# Mutating an antibody Fv against 3-methylmercaptopropionyl-CoA ligase

The target is bacterial 3-methylmercaptopropionyl-CoA ligase.

Target sequence: MIISGGENVYSAEVELALLKHPDIAMAAVVGAPDEKWGERVTALIVPKQGAALTEGEIQSHCRELLAGYKVPKTVLFEAALPLTPSGKVQKGPLRERLRHQ

Starting Fv, numbered sequentially along each chain: VH: EVQLQESGPSLVKPSQTLSLTCSVTGDSITDWDWSWIRKFPGNKLEYMGYIDSDGTTGYHPSLKSRISITRDTSKNQHYLQLSSVTTEDTATYYCANGPFYYWGEGTLVTVSA VL: DIVLTQSPATLSVTPGDSVSLSCRASQSSGLYFHWYQQKSHESPRLLIKYISESVSGIPSRFSGSGSGTDFTLSINSVETEDFGMYFCQQQGKGLYTFGGGTKLEIK

This is the structural model for those sequences.
């Protein structure tokens, strides 16, 4: 659970919405430290090969499916996400990286 | 900052079960996957297995009949058990949080009659 | 299971030399390939992630390259602190796998 601007945001709900986009191969949603919001809802996206995605497109997609406060305020594009050996996204490494931004 | 420390016996007799503890500070063990790795005399590393953030385990095929990795989230610890040890299990044992940043200091376990 | 074969087993160099360490995988796992260093009396540390990505706190003289099943760790102008063991590691299907290691030692 991410608390952003006093609102509860469940990463699994946002991730499910993101994965409905046909050009997204993998998605993870974490809270990043933010002076204004406490936590900023942040999406990390691996596009499908050959796809050209923008932050605005991802945010617009999420606005069609989610309440506004759940829409990622930041979208980062990645070549790969850290996975467990069973193929699950590891959020620890992602949170650790974002603590240093 | 995540920190890891292995603990357990330094000497185990053949046919006994080796039991080690990894104590984690600085983050919850449910935020990461956790692995056990051992380094044999001669500097060879063997990945032994993992327990992930939701408690799913996976083990090296050569150890699958003898190994168990478990956790206690209330103590922020995870554990290695290796049964029926032989002198070939003599190694330095490490816990680690997967491929990125954090390894324990390692603990030497000698299997000897 | 994936097998990682590192060569050479031992590499003797003088500080200031530039070197390359090889790792070959029996199967590709895409980008999930990493390099570790282990100095005497220390735990391993991550040097290079995802084939070629830098890691915070690691000197820029370390670089990684490769694709598919053939990977290289390069050390440009070896320093005395660099001597020790180097391991490749790949996240295979269902498990992590380490290579046999290369020992970098002073000539």
């Amino acid at each position: 659970m991410i608390i952003s601007g006093g609102e509860n945001v469940y990463s699994a709900e946002v991730e499910l919405a993101l994965l409905k986009h046909p050009d997204i191969a993998m998605a993870a949603v974490v809270g990043a430290p933010d002076e204004k919001w406490g936590e900023r809802v942040t999406a990390l996206i691996v596009p499908k090969q050959g796809a050209a995605l923008t932050e605005g497109e991802i945010q617009s997609h999420c606005r069609e499916l989610l309440a506004g406060y759940k829409v990622p305020k930041t979208v980062l594009f990645e070549a790969a996400l850290p996975l467990t050996p069973s193929g699950k996204v590891q959020k620890g490494p992602l949170r650790e990286r974002l603590r240093h931004q | 900052e995540v920190q890891l420390q292995e603990s357990g016996p330094s000497l185990v007799k053949p046919s006994q079960t080796l039991s080690l503890t990894c104590s984690v500070t600085g983050d919850s063990i449910t935020d990461w996957d956790w692995s056990w790795i051992r380094k044999f005399p001669g500097n060879k590393l063997e990945y032994m297995g993992y327990i992930d953030s939701d408690g799913t385990t996976g083990y090296h095929p050569s150890l699958k009949s003898r190994i168990s990795i478990t956790r206690d989230t209330s103590k922020n610890q995870h554990y290695l058990q290796l049964s029926s040890v032989t002198t070939e299990d003599t190694a330095t044992y490490y816990c680690a949080n997967g491929p990125f940043y954090y390894w324990g200091e390692g603990t030497l376990v000698t299997v000897s009659a | 299971d994936i097998v990682l074969t590192q060569s050479p087993a031992t590499l003797s160099v003088t500080p200031g030399d530039s070197v390359s360490l090889s790792c070959r995988a029996s199967q590709s796992s895409g980008l999930y390939f990493h390099w570790y260093q282990q100095k005497s009396h220390e735990s391993p540390r991550l040097l290079i992630k995802y084939i070629s990505e830098s890691v915070s706190g690691i000197p820029s003289r370390f670089s990684g390259s490769g694709s598919g099943t053939d990977f290289t760790l390069s050390i440009n102008s070896v320093e005395t602190e660099d001597f020790g063991m180097y391991f490749c590691q790949q996240q295979g299907k269902g498990l992590y796998t380490f290579g046999g290691g290369t020992k970098l030692e002073i000539k």

All structures and binding outcomes here are computed predictions, not measurements.

## 1. What does heavy-chain T56W do?

Prediction: The variant scores below its parent, the best design so far, which here is the starting Fv. Heavy-chain T56, in CDR-H2, hydrogen-bonds to target K88. Tryptophan removes the hydroxyl and adds a large ring, either of which may hurt. The variant has no reliable modelled pose, so its new contacts are unknown.

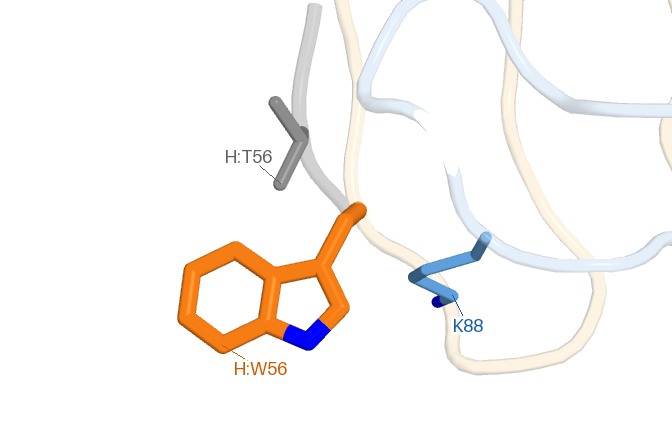
Heavy-chain T56W beside target K88, with the old side chain gray, the new one orange and target residues blue. These views use one predicted model apiece and draw its polar contacts as dashes; the discussion ignores those that don't recur across predictions.

## 2. How does light-chain Y32K fare?

Prediction: It comes out far behind the parent. In CDR-L1, light-chain Y32 rests against target A80, L81 and L83 and hydrogen-bonds to the L81 backbone. A flexible, charged lysine is probably a poor substitute on this nonpolar patch, and the variant cannot be placed with confidence.

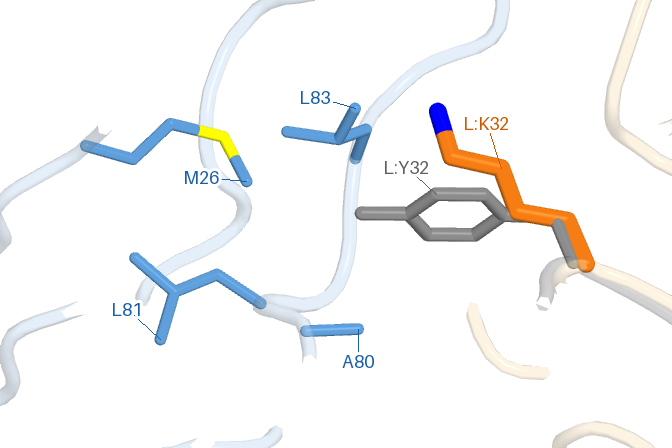
Light-chain Y32K laid onto the parent's pose, with target M26, A80, L81 and L83.

## 3. What follows from heavy-chain D54W?

Prediction: This mutation scores below the parent. Heavy-chain D54, in CDR-H2, forms a salt bridge with target K88. Tryptophan has no charge to pair with the lysine, which plausibly explains the drop, though where its ring would sit is uncertain.

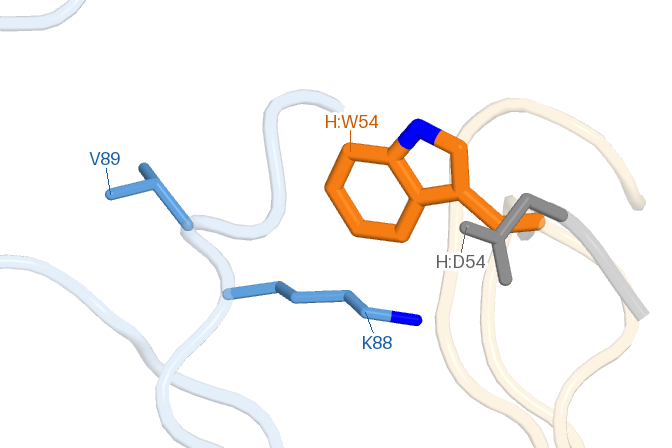
Heavy-chain D54W with target K88 and V89.

## 4. What is the effect of light-chain Q91S?

Prediction: The variant scores above the starting Fv and becomes the parent. Light-chain Q91, in CDR-L3, lies against target L83 and hydrogen-bonds to the backbone of L83 and T84. The shorter serine only grazes L83. Elsewhere, light-chain Y96 gains contact with target T84, while heavy-chain T56 loses its hydrogen bond to target K88.

The smaller residue may let light-chain Y96 settle against the target loop, but with several bonds lost, the contacts do not fully explain the gain.

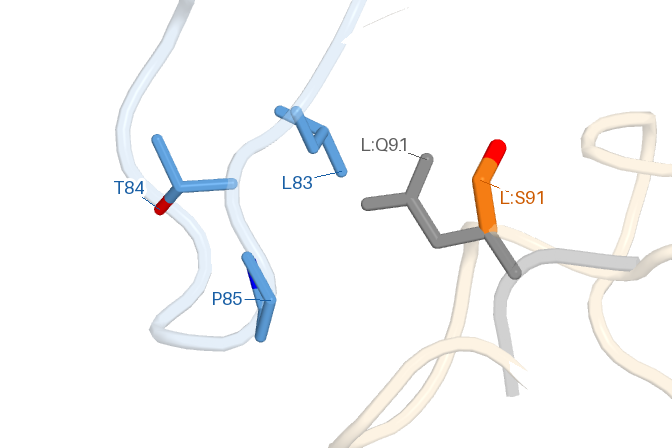
Light-chain Q91S with target L83, T84 and P85.

## 5. How does light-chain Y50R compare?

Prediction: Arginine scores far below the parent. Light-chain Y50, in CDR-L2, leans on target A80, whose methyl group offers nothing to a positive charge. No dependable pose emerges, so the mismatch is an inference from the parent's structure.

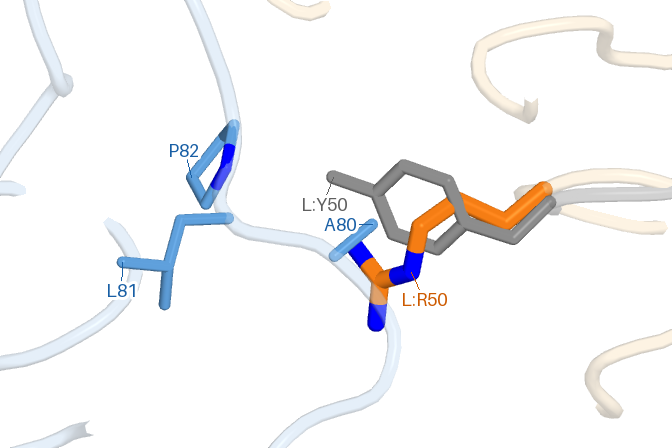
Light-chain Y50R laid onto the parent's pose, with target A80, L81 and P82.

## 6. What happens with light-chain Y96G?

Prediction: The variant falls far behind. In the parent, this CDR-L3 tyrosine touches target T84 and P85 and hydrogen-bonds to Q90 and the L83 backbone. Glycine removes both ring and hydroxyl, probably leaving a gap at the center of the site, and the binding mode becomes uncertain.

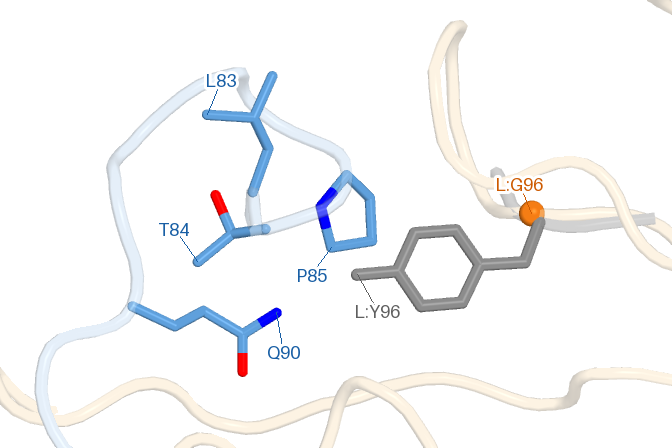
Light-chain Y96G with target L83, T84, P85 and Q90.

## 7. What does light-chain Y50L do?

Prediction: Leucine scores far below the parent. It replaces the ring against target A80 with a branched, nonpolar side chain, and no trustworthy pose results. Since both leucine and arginine lose, charge alone cannot be the explanation; the flat shape of tyrosine may be what fits.

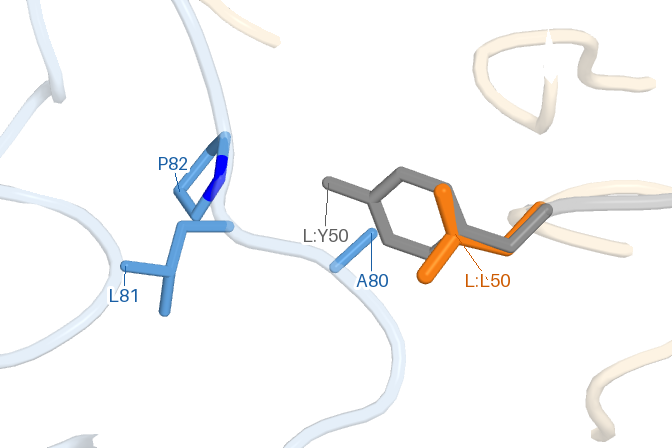
Light-chain Y50L with target A80, L81 and P82.

## 8. How does heavy-chain D54Q fare?

Prediction: It comes out far behind the parent. Glutamine can hydrogen-bond but cannot reproduce the aspartate's salt bridge with target K88, and its own contacts are unresolved. Together with heavy-chain D54W, this suggests that the position needs negative charge.

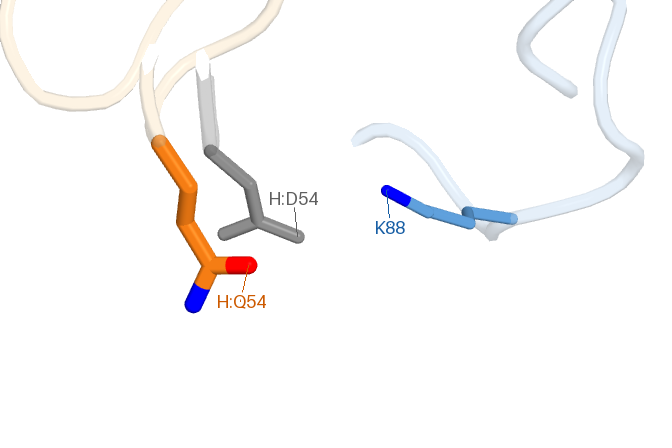
Heavy-chain D54Q laid onto the parent's pose, with target K88.

## 9. What is the effect of light-chain Y96A?

Prediction: The parent stays far ahead. A methyl group is unlikely to cover target T84 and P85 as tyrosine does, and it cannot hydrogen-bond to Q90. As with glycine, the pose is unreliable, which points to the missing tyrosine more than to glycine's flexibility.

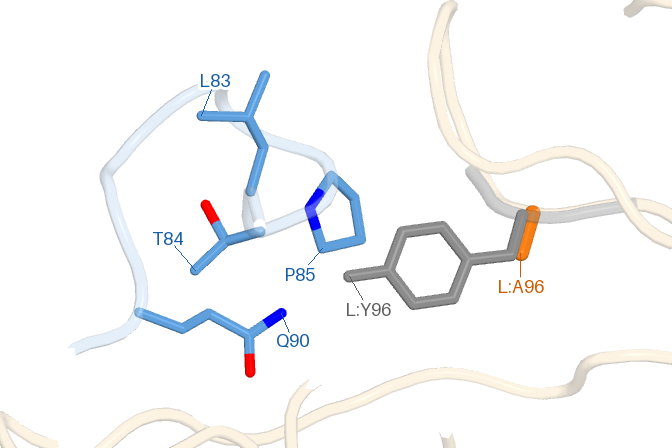
Light-chain Y96A laid onto the parent's pose, with target L83, T84, P85 and Q90.

## 10. What follows from heavy-chain D33G?

Prediction: This variant scores far below the parent. Heavy-chain D33, in CDR-H1, sits against target Q90. Glycine makes a backbone hydrogen bond to Q90 instead, and heavy-chain D52 gains contact with target T84. These contacts do not explain the loss; a looser loop or an unfilled space might.

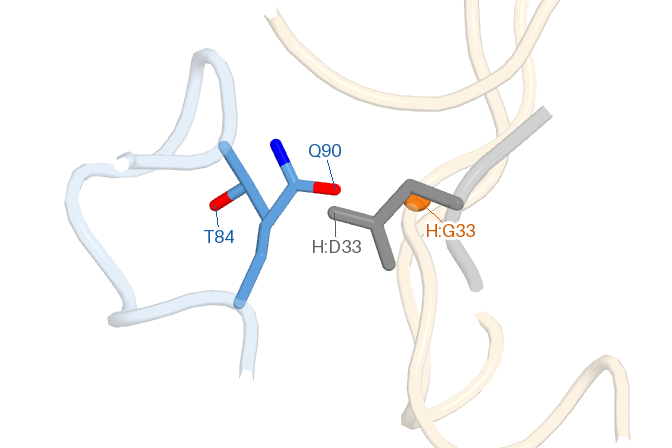
Heavy-chain D33G with target T84 and Q90.

## 11. How does light-chain Y32K fare alongside light-chain S91?

Prediction: On this parent too, lysine comes out far behind. The tyrosine it replaces still covers target A80, L81 and L83 and bonds to the L81 backbone, and the variant again lacks a convincing pose. Light-chain Q91S apparently leaves that ring just as necessary.

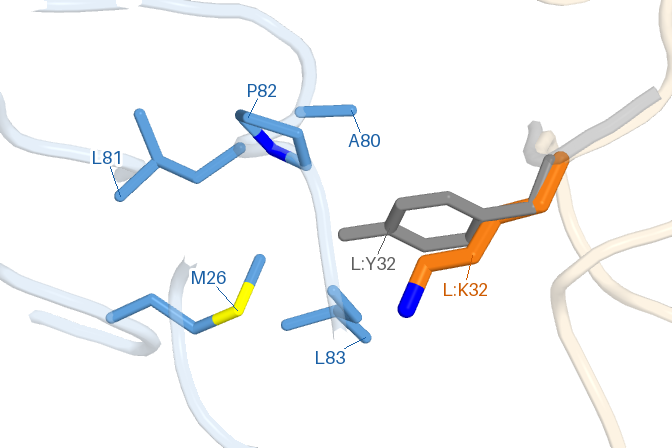
Light-chain Y32K laid onto the parent's pose, with target M26, A80, L81, P82 and L83.

## 12. What happens with light-chain G94R?

Prediction: The mutation puts the variant far below the parent. Light-chain G94, in CDR-L3, only brushes target P85. Arginine may crowd the site or disturb a turn that suits glycine, but its placement is too uncertain to tell.

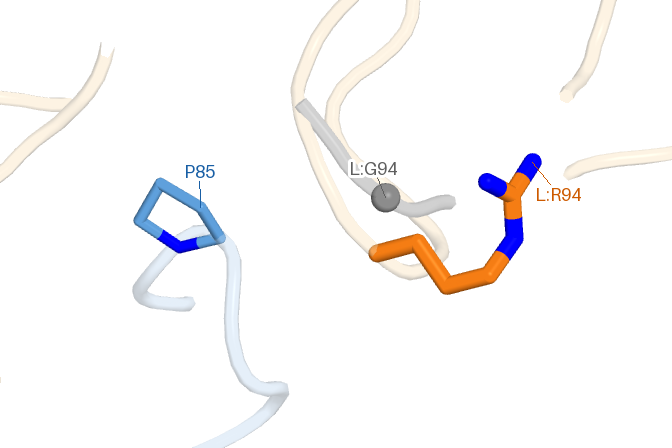
Light-chain G94R with target P85.

## 13. How does heavy-chain D33H compare?

Prediction: Histidine comes out far behind. It puts a bulkier ring where aspartate meets target Q90, and its contacts cannot be assigned. Both a smaller and a larger residue lose here, suggesting that the size or charge of aspartate matters.

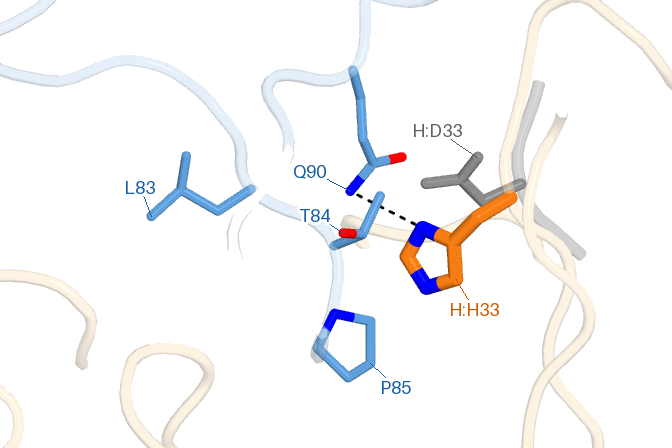
Heavy-chain D33H with target L83, T84, P85 and Q90.

## 14. What does heavy-chain S53D do?

Prediction: It scores above the parent and is carried forward with light-chain Q91S. Heavy-chain S53, in CDR-H2, has no consistent contact with the target. Aspartate forms a salt bridge with target K88, joining heavy-chain D52 and D54. The gain probably comes from adding a charge pair without giving up an existing contact.

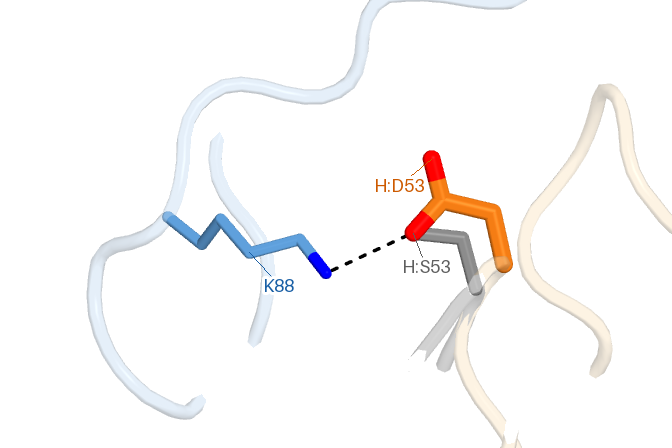
Heavy-chain S53D with target K88.

## 15. What is the effect of heavy-chain P99T?

Prediction: The variant comes out far ahead and becomes the parent. In CDR-H3, heavy-chain P99 rests on target P93, whereas threonine lies against target P82. New backbone hydrogen bonds link heavy-chain G98 to target Q90 and heavy-chain D31 to target R95, while heavy-chain Y101 loses contact with target P93.

Proline restricts the backbone, so replacing it may let the loop find a better fit. The benefit could owe as much to that freedom as to threonine itself.

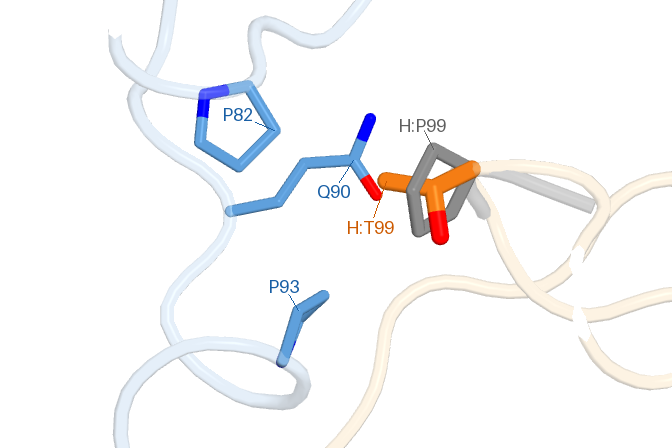
Heavy-chain P99T with target P82, Q90 and P93.

## 16. How does heavy-chain Y50D fare?

Prediction: It scores far below the parent. Heavy-chain Y50, in CDR-H2, lies against target P85, and aromatic rings generally pair well with proline. A short, charged aspartate probably cannot supply that surface, and no reliable pose is found.

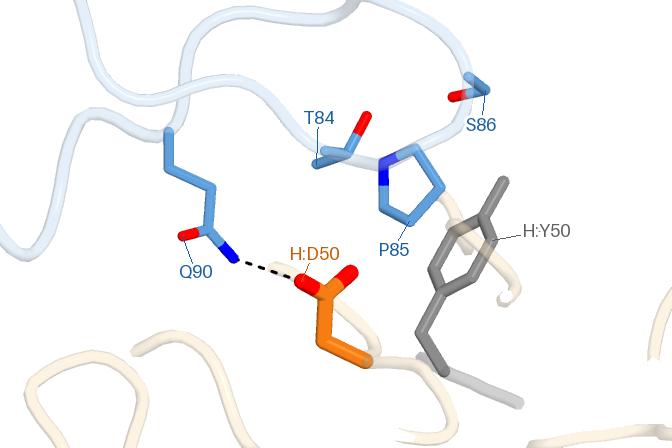
Heavy-chain Y50D with target T84, P85, S86 and Q90.

## What do the predictions favor?

The best design combines light-chain Q91S with heavy-chain S53D and P99T. It comes out far ahead of the starting Fv in the prediction, with a confidently modelled interface.

Final sequence: VH: EVQLQESGPSLVKPSQTLSLTCSVTGDSITDWDWSWIRKFPGNKLEYMGYIDDDGTTGYHPSLKSRISITRDTSKNQHYLQLSSVTTEDTATYYCANGTFYYWGEGTLVTVSA VL: DIVLTQSPATLSVTPGDSVSLSCRASQSSGLYFHWYQQKSHESPRLLIKYISESVSGIPSRFSGSGSGTDFTLSINSVETEDFGMYFCQQSGKGLYTFGGGTKLEIK

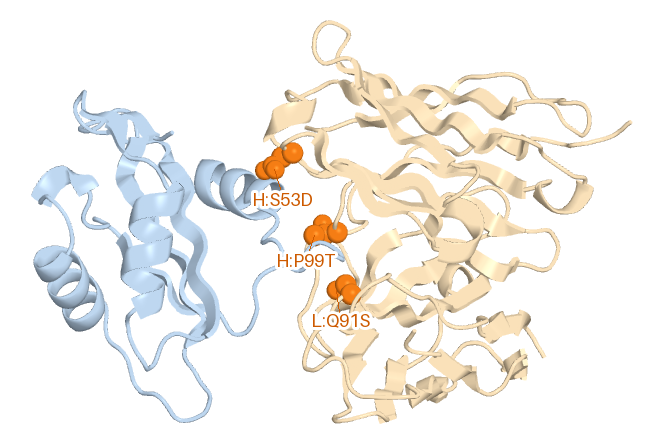
The whole final complex, with the target pale blue, the binder pale orange and side chains that differ from the start as orange spheres.

The predictions favor tyrosines along the target loop from A80 to P85: light-chain Y32 and Y50 around A80, and light-chain Y96 and heavy-chain Y50 at P85. Light-chain Y32 and Y96 also hydrogen-bond to that loop's backbone. Every replacement tried at these positions scores far below its parent, though other aromatics are untested.

Around target K88, they favor acidic side chains at heavy-chain positions 52 to 54. They also prefer aspartate at heavy-chain 33, threonine over proline at heavy-chain 99, and the small S91 and G94 in the light chain. Heavy-chain D27, D31, W32 and Y102 contact the target helix from G92 to R99, but no variant tests them.

The changes to avoid are trading the interface tyrosines for small, aliphatic or charged residues, neutralizing heavy-chain D54, putting glycine or histidine at heavy-chain 33, and adding bulk at heavy-chain 56 or light-chain 94.